Q: What is the target, and where does the binder sit?

A: The target is ferredoxin, a small iron-sulfur protein that carries electrons. The site centres on a cysteine-bearing loop and the helix after it, with a second helix, another loop and nearby strands contributing. The binder is a nanobody of 124 residues. All structures and binding effects described here are predicted by computation, not measured in a laboratory.

Q: These are the starting sequences.

Target: MAYKIEINGAECISCGVCEATCPEVYKMNDEGKSVPIQPVIEDLGCAQEAADNCPVQCITITEQ

Nanobody: QVKLEESGGGSVQTGGSLRLTCAASGRTEDLVYMGWFRQAPGKEREFVSGIQFDNGRRGYADSVKGRFTISRDNAKNTVDLQMNSLKPEDTAIYYCAALERYLLGGRIRVEMYWGQGTQVTVSS

How do they meet?

A: Numbering runs sequentially along each chain, not by an antibody scheme. The nanobody's Y33, F37 and F47 gather around target I13, its CDR2 reaches target S14, C15 and E19, and its CDR3 lies along target V17, T21, N53 and P55. Each trial makes replacements in the reference, the best nanobody so far, and is compared with it.

Q: What does L99P in CDR3 do?

A: It is predicted to impair binding severely. L99 rests against target C15 and P55, whereas the proline variant has no reliable bound arrangement. Proline is shorter and restricts the backbone, so it may both remove that packing and distort the loop.

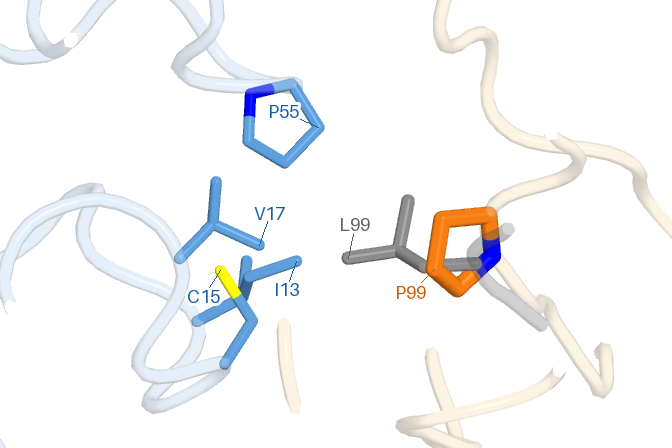
L99P is overlaid on the reference pose near target I13, C15, V17 and P55, with the old side chain gray, the new one orange and target residues blue. Throughout, dashed lines are the polar contacts of just the one model drawn; a bond that most other predictions lack is treated as absent in the text.

Q: And Y33W in CDR1?

A: The modelled interaction gets stronger, and this becomes the reference. Like tyrosine, tryptophan hydrogen-bonds to the backbone of target I13 and packs against I13 and C15, though it gives up the contact with target S14. Its broader ring may cover this nonpolar patch better, but the contacts alone do not explain the gain.

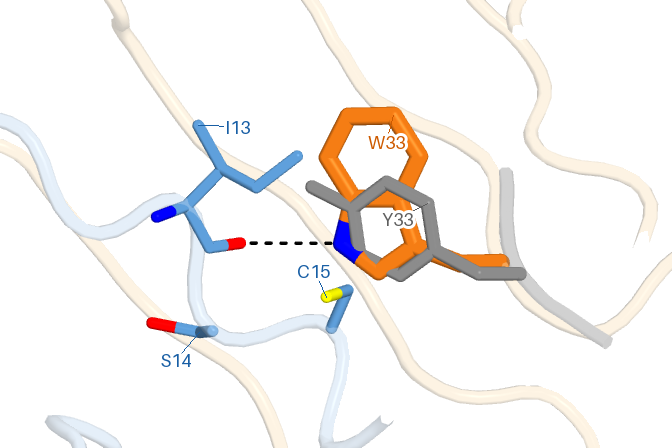
Y33W is shown with target I13, S14 and C15.

Q: What about Q52N in CDR2 together with R101M in CDR3?

A: The pair is predicted to boost binding, and both carry forward. Q52 touches target C15 and hydrogen-bonds to the backbone of target S14; the shorter asparagine bonds to the C15 backbone instead. In this reference R101 only grazes target A20, while methionine lies against target V17 and A20, a nonpolar surface suited to it.

Elsewhere, nanobody F37 picks up target V56 and nanobody R57 picks up target M28 and G32, while nanobody K65 loses a salt bridge to target E31. Neither replacement can take the credit alone.

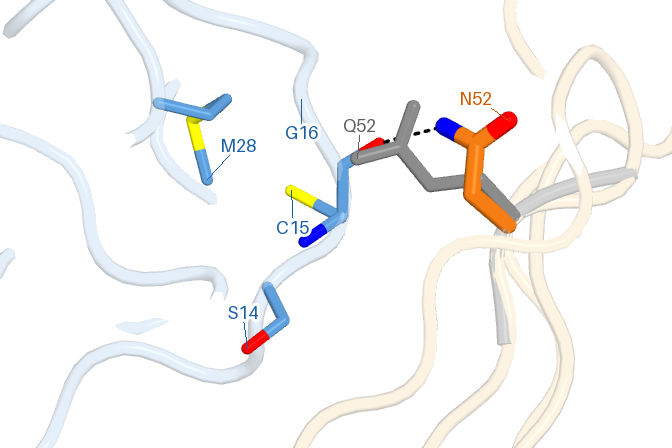
Q52N is shown with target S14, C15, G16 and M28.

Q: How does N52R fare?

A: Predicted binding improves, making this the new reference. Arginine trades the hydrogen bond to the target's C15 backbone for packing along target S14 and C15 and a salt bridge with target E19. Its long stem can cross the loop and deliver a positive charge to the acid beyond, which plausibly outweighs nanobody R57 losing target M28 and G32.

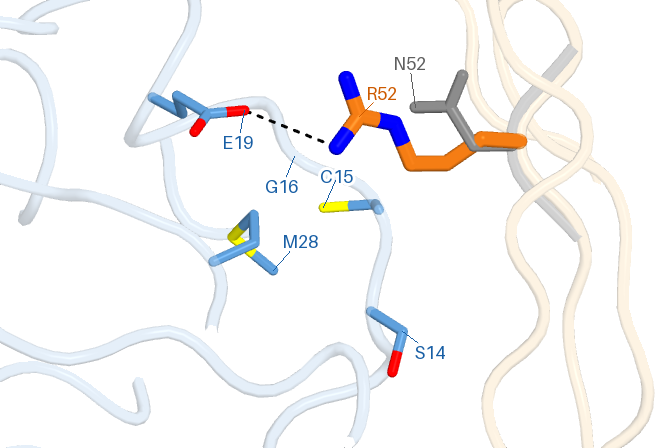
N52R is shown with target S14, C15, G16, E19 and M28.

Q: What happens with R52I?

A: The modelled interaction gets much weaker. Isoleucine keeps the contact with target C15 but loses S14 and cannot pair with E19. Nanobody F37 also leaves target V56, and a new backbone hydrogen bond from nanobody I108 to target E49 does not compensate. Nonpolar packing alone seems insufficient at position 52.

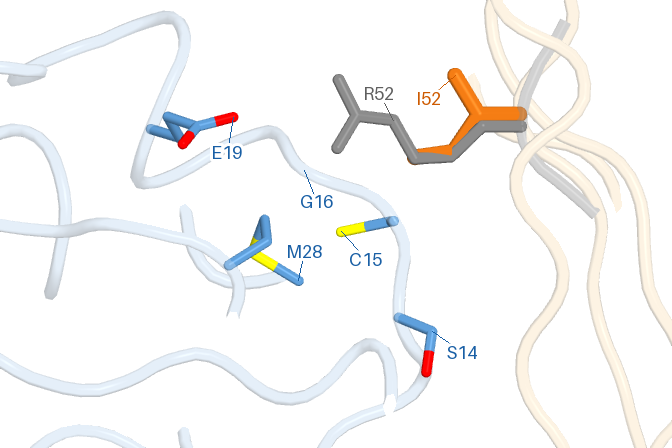
R52I is shown with target S14, C15, G16, E19 and M28.

Q: And R52P with G59R, both in CDR2?

A: Together they are predicted to diminish binding sharply. Proline merely brushes target S14, with no salt bridge. Where G59 hardly reaches the target, arginine hydrogen-bonds to the backbone of target G9, A10 and C12 and packs against I13 and S14, but sits near the like charge of target K33.

Nanobody R57 gains contacts with target D30 and E31, while nanobody F37 loses target I13 and V56. The lost bridge, charge repulsion and disturbed packing could all contribute, and this trial cannot separate them.

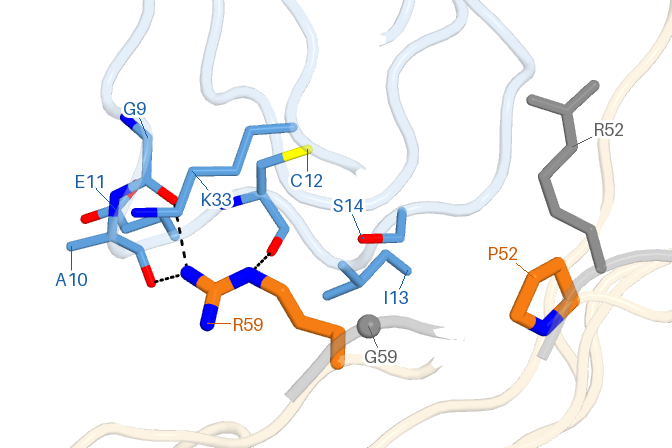
G59R and R52P are shown with target G9, A10, C12, I13, S14 and K33.

Q: What does L99A do?

A: Predicted binding is greatly impaired. Leucine spans target C15 and P55, but alanine makes no lasting contact, and nanobody I108 gaining a backbone hydrogen bond to target E49 does not make up for it. Since alanine lacks proline's backbone constraint, the leucine side chain itself appears to matter.

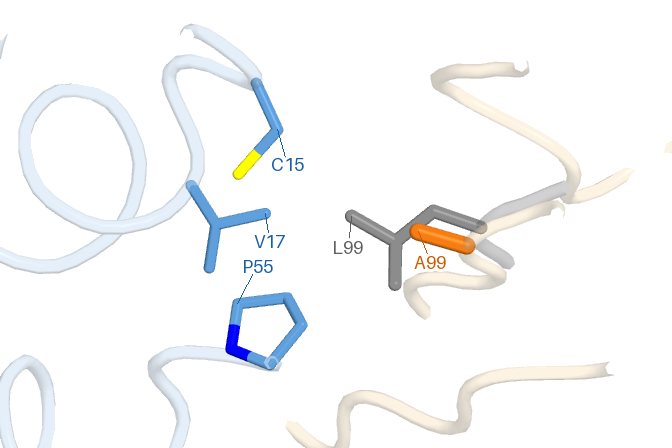
L99A is shown with target C15, V17 and P55.

Q: How about R52H with L99F?

A: This combination is predicted to impair binding heavily. No dependable pose emerges, so there are no new contacts to set against R52's salt bridge and L99's packing. Histidine is shorter than arginine and usually neutral, and phenylalanine is bulkier than leucine; either or both could be responsible.

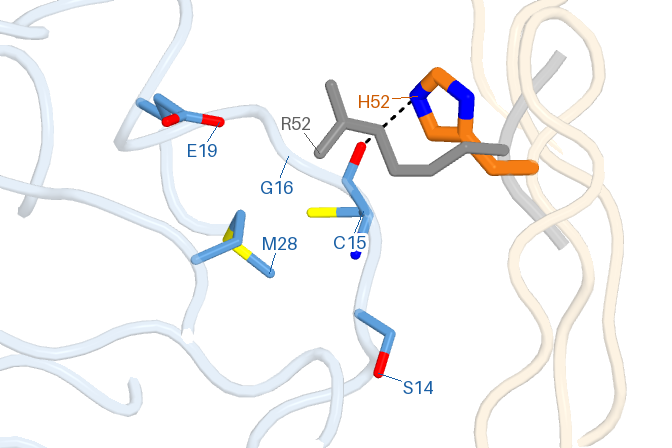
R52H is shown with target S14, C15, G16, E19 and M28.

Q: And R52W?

A: The modelled interaction becomes far weaker. Tryptophan lies against target C15 and G16, without arginine's contact to S14 or bridge to E19. Nanobody R57 regains target M28, but nanobody F37 loses target V56 and nanobody M112 loses target P55. Bulk apparently cannot stand in for arginine's reach and charge.

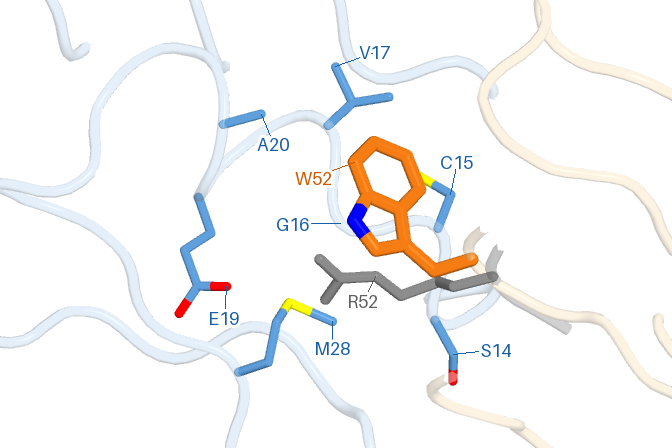
R52W is shown with target S14, C15, G16, E19 and M28.

Q: What comes of G59D with I108V in CDR3?

A: A large drop in binding is predicted. Unlike glycine, aspartate packs against and hydrogen-bonds to target S14, and it forms a salt bridge with target K33. Valine keeps isoleucine's contact with target T21 and backbone hydrogen bond to target N53, adding another to target E49. Nanobody R57 also bonds to the backbone of target D30.

These contacts look favorable and do not explain the loss, which cannot be assigned to either replacement.

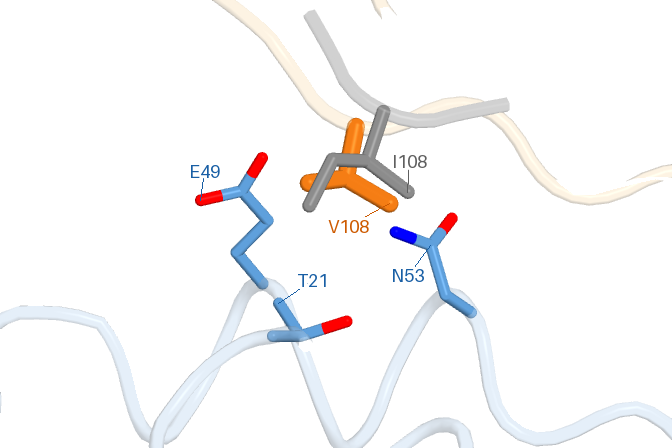
I108V is shown with target T21, E49 and N53.

Q: What about G59S alone?

A: It is predicted to diminish binding. Serine turns glycine's faint contact with target S14 into a hydrogen bond, but nanobody R52 loses its bridge to target E19. A side chain at position 59 may shift how CDR2 sits, so that a local gain costs more elsewhere.

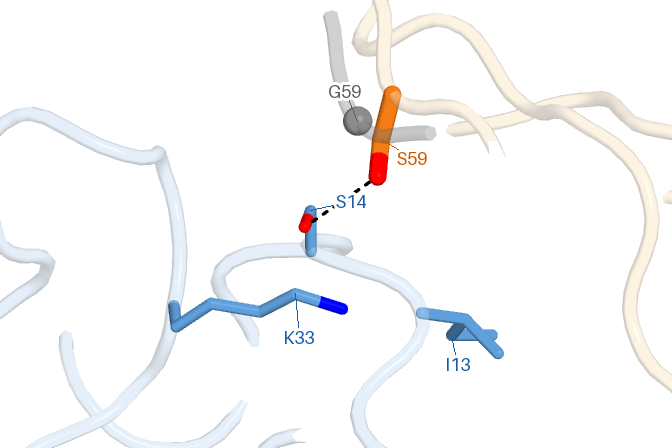
G59S is shown with target I13, S14 and K33.

Q: Does R58E in CDR2 change anything?

A: Predicted binding stays about the same, and the reference is kept. R58 only skims target E31, and glutamate has no persistent contact. Reversing the charge probably matters little this far toward the edge of the interface.

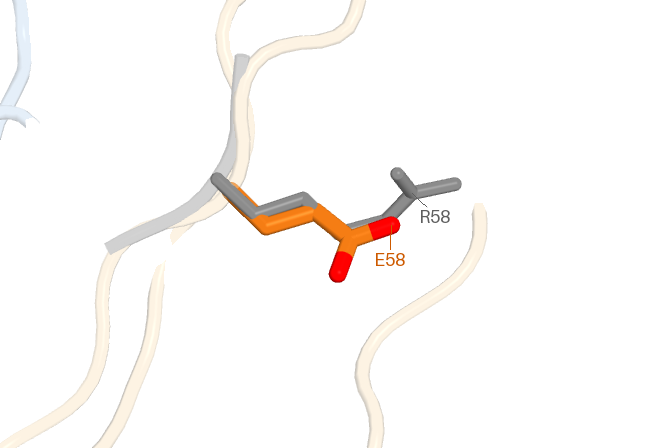
R58E is shown with no target residue near enough to be drawn.

Q: And R58K?

A: The modelled interaction is essentially unchanged, so R58 stays. Lysine grazes target E31 just as arginine does, which fits a position contributing little with either charge.

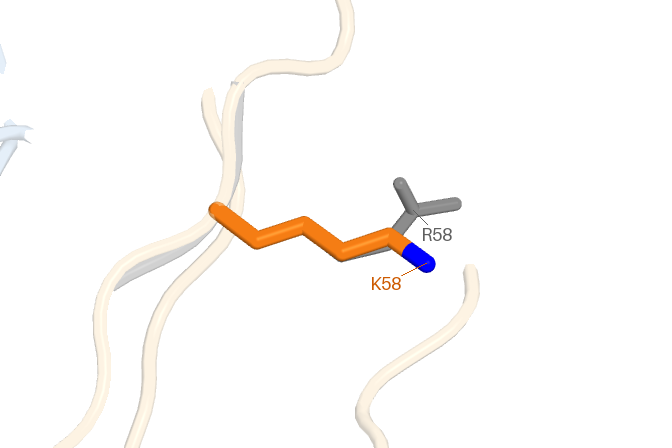
R58K is shown with no target residue within drawing range.

Q: What does V110N in CDR3 do?

A: The modelled interaction gets weaker. Valine packs against target V17 and N53, whereas asparagine hydrogen-bonds to N53 and its backbone but leaves V17. Nanobody I108 also moves from target T21 to A20. Polar groups must shed water to bond, so the new bonds may not repay the lost nonpolar packing.

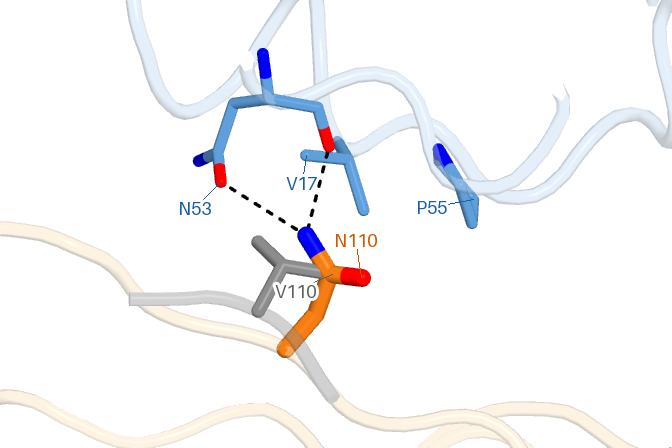
V110N is shown with target V17, N53 and P55.

Q: How does M112T in CDR3 turn out?

A: It is predicted to impair binding. Methionine rests on target P55, which the shorter threonine scarcely reaches. Nanobody R57 gains a hydrogen bond to the backbone of target D30, but covering the proline ring seems to be worth more.

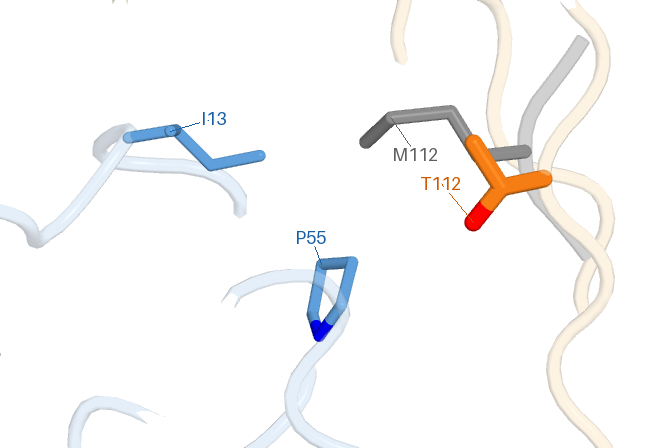
M112T is shown with target I13 and P55.

Q: And W33S?

A: Predicted binding is greatly diminished. Serine still touches target C15 but loses both the packing against target I13 and the hydrogen bond to its backbone. Nanobody R52 loses target S14 too, suggesting that a large ring at position 33 also helps support its neighbor.

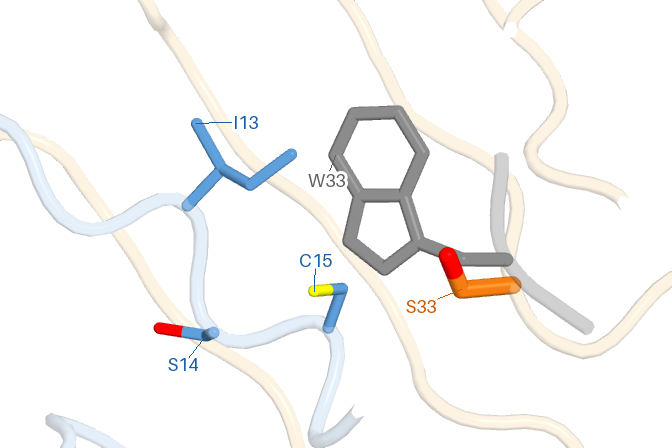
W33S is shown with target I13, S14 and C15.

Q: What happens with R52K?

A: The modelled interaction gets much weaker. Lysine lies along target C15 and G16 but neither contacts S14 nor bridges to E19. Positive charge alone thus seems insufficient; arginine's longer reach and broad, flat tip probably let it meet the acid.

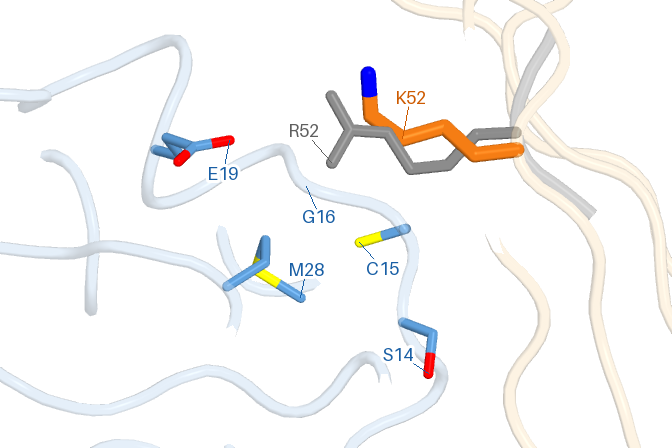
R52K is shown with target S14, C15, G16, E19 and M28.

Q: Which design is best overall?

A: It is the reference established by N52R, carrying Y33W, Q52R and R101M relative to the start. It is predicted to bind far more strongly than the starting nanobody, and its modelled interface is confident.

Final nanobody: QVKLEESGGGSVQTGGSLRLTCAASGRTEDLVWMGWFRQAPGKEREFVSGIRFDNGRRGYADSVKGRFTISRDNAKNTVDLQMNSLKPEDTAIYYCAALEMYLLGGRIRVEMYWGQGTQVTVSS

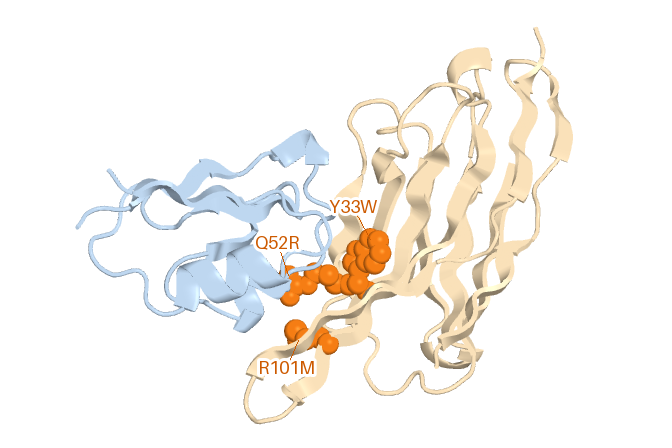
The whole final complex shows the target in pale blue and the nanobody in pale orange, with side chains that differ from the start as orange spheres.

Q: What does this target want from a binder?

A: The predictions favor aromatic cover around target I13 and C15. Nanobody W33 supplies a large ring and a hydrogen bond to the target backbone, alongside framework F37 and F47, which are not varied here. At nanobody position 52 they favor arginine, lying across the target loop and pairing with target E19.

In CDR3 they favor nonpolar side chains long enough to reach: L99 on target C15 and P55, V110 on target V17 and N53, and M112 on target P55. Nanobody M101 covers target V17 and A20 and nanobody I108 meets target T21, though neither is tested alone. Nanobody position 59 fares best as glycine, while position 58 tolerates either charge.

The predictions argue against shrinking nanobody residues 33, 99 or 112, replacing R52 even with lysine, and adding polar contacts at the expense of nonpolar packing or the salt bridge to target E19.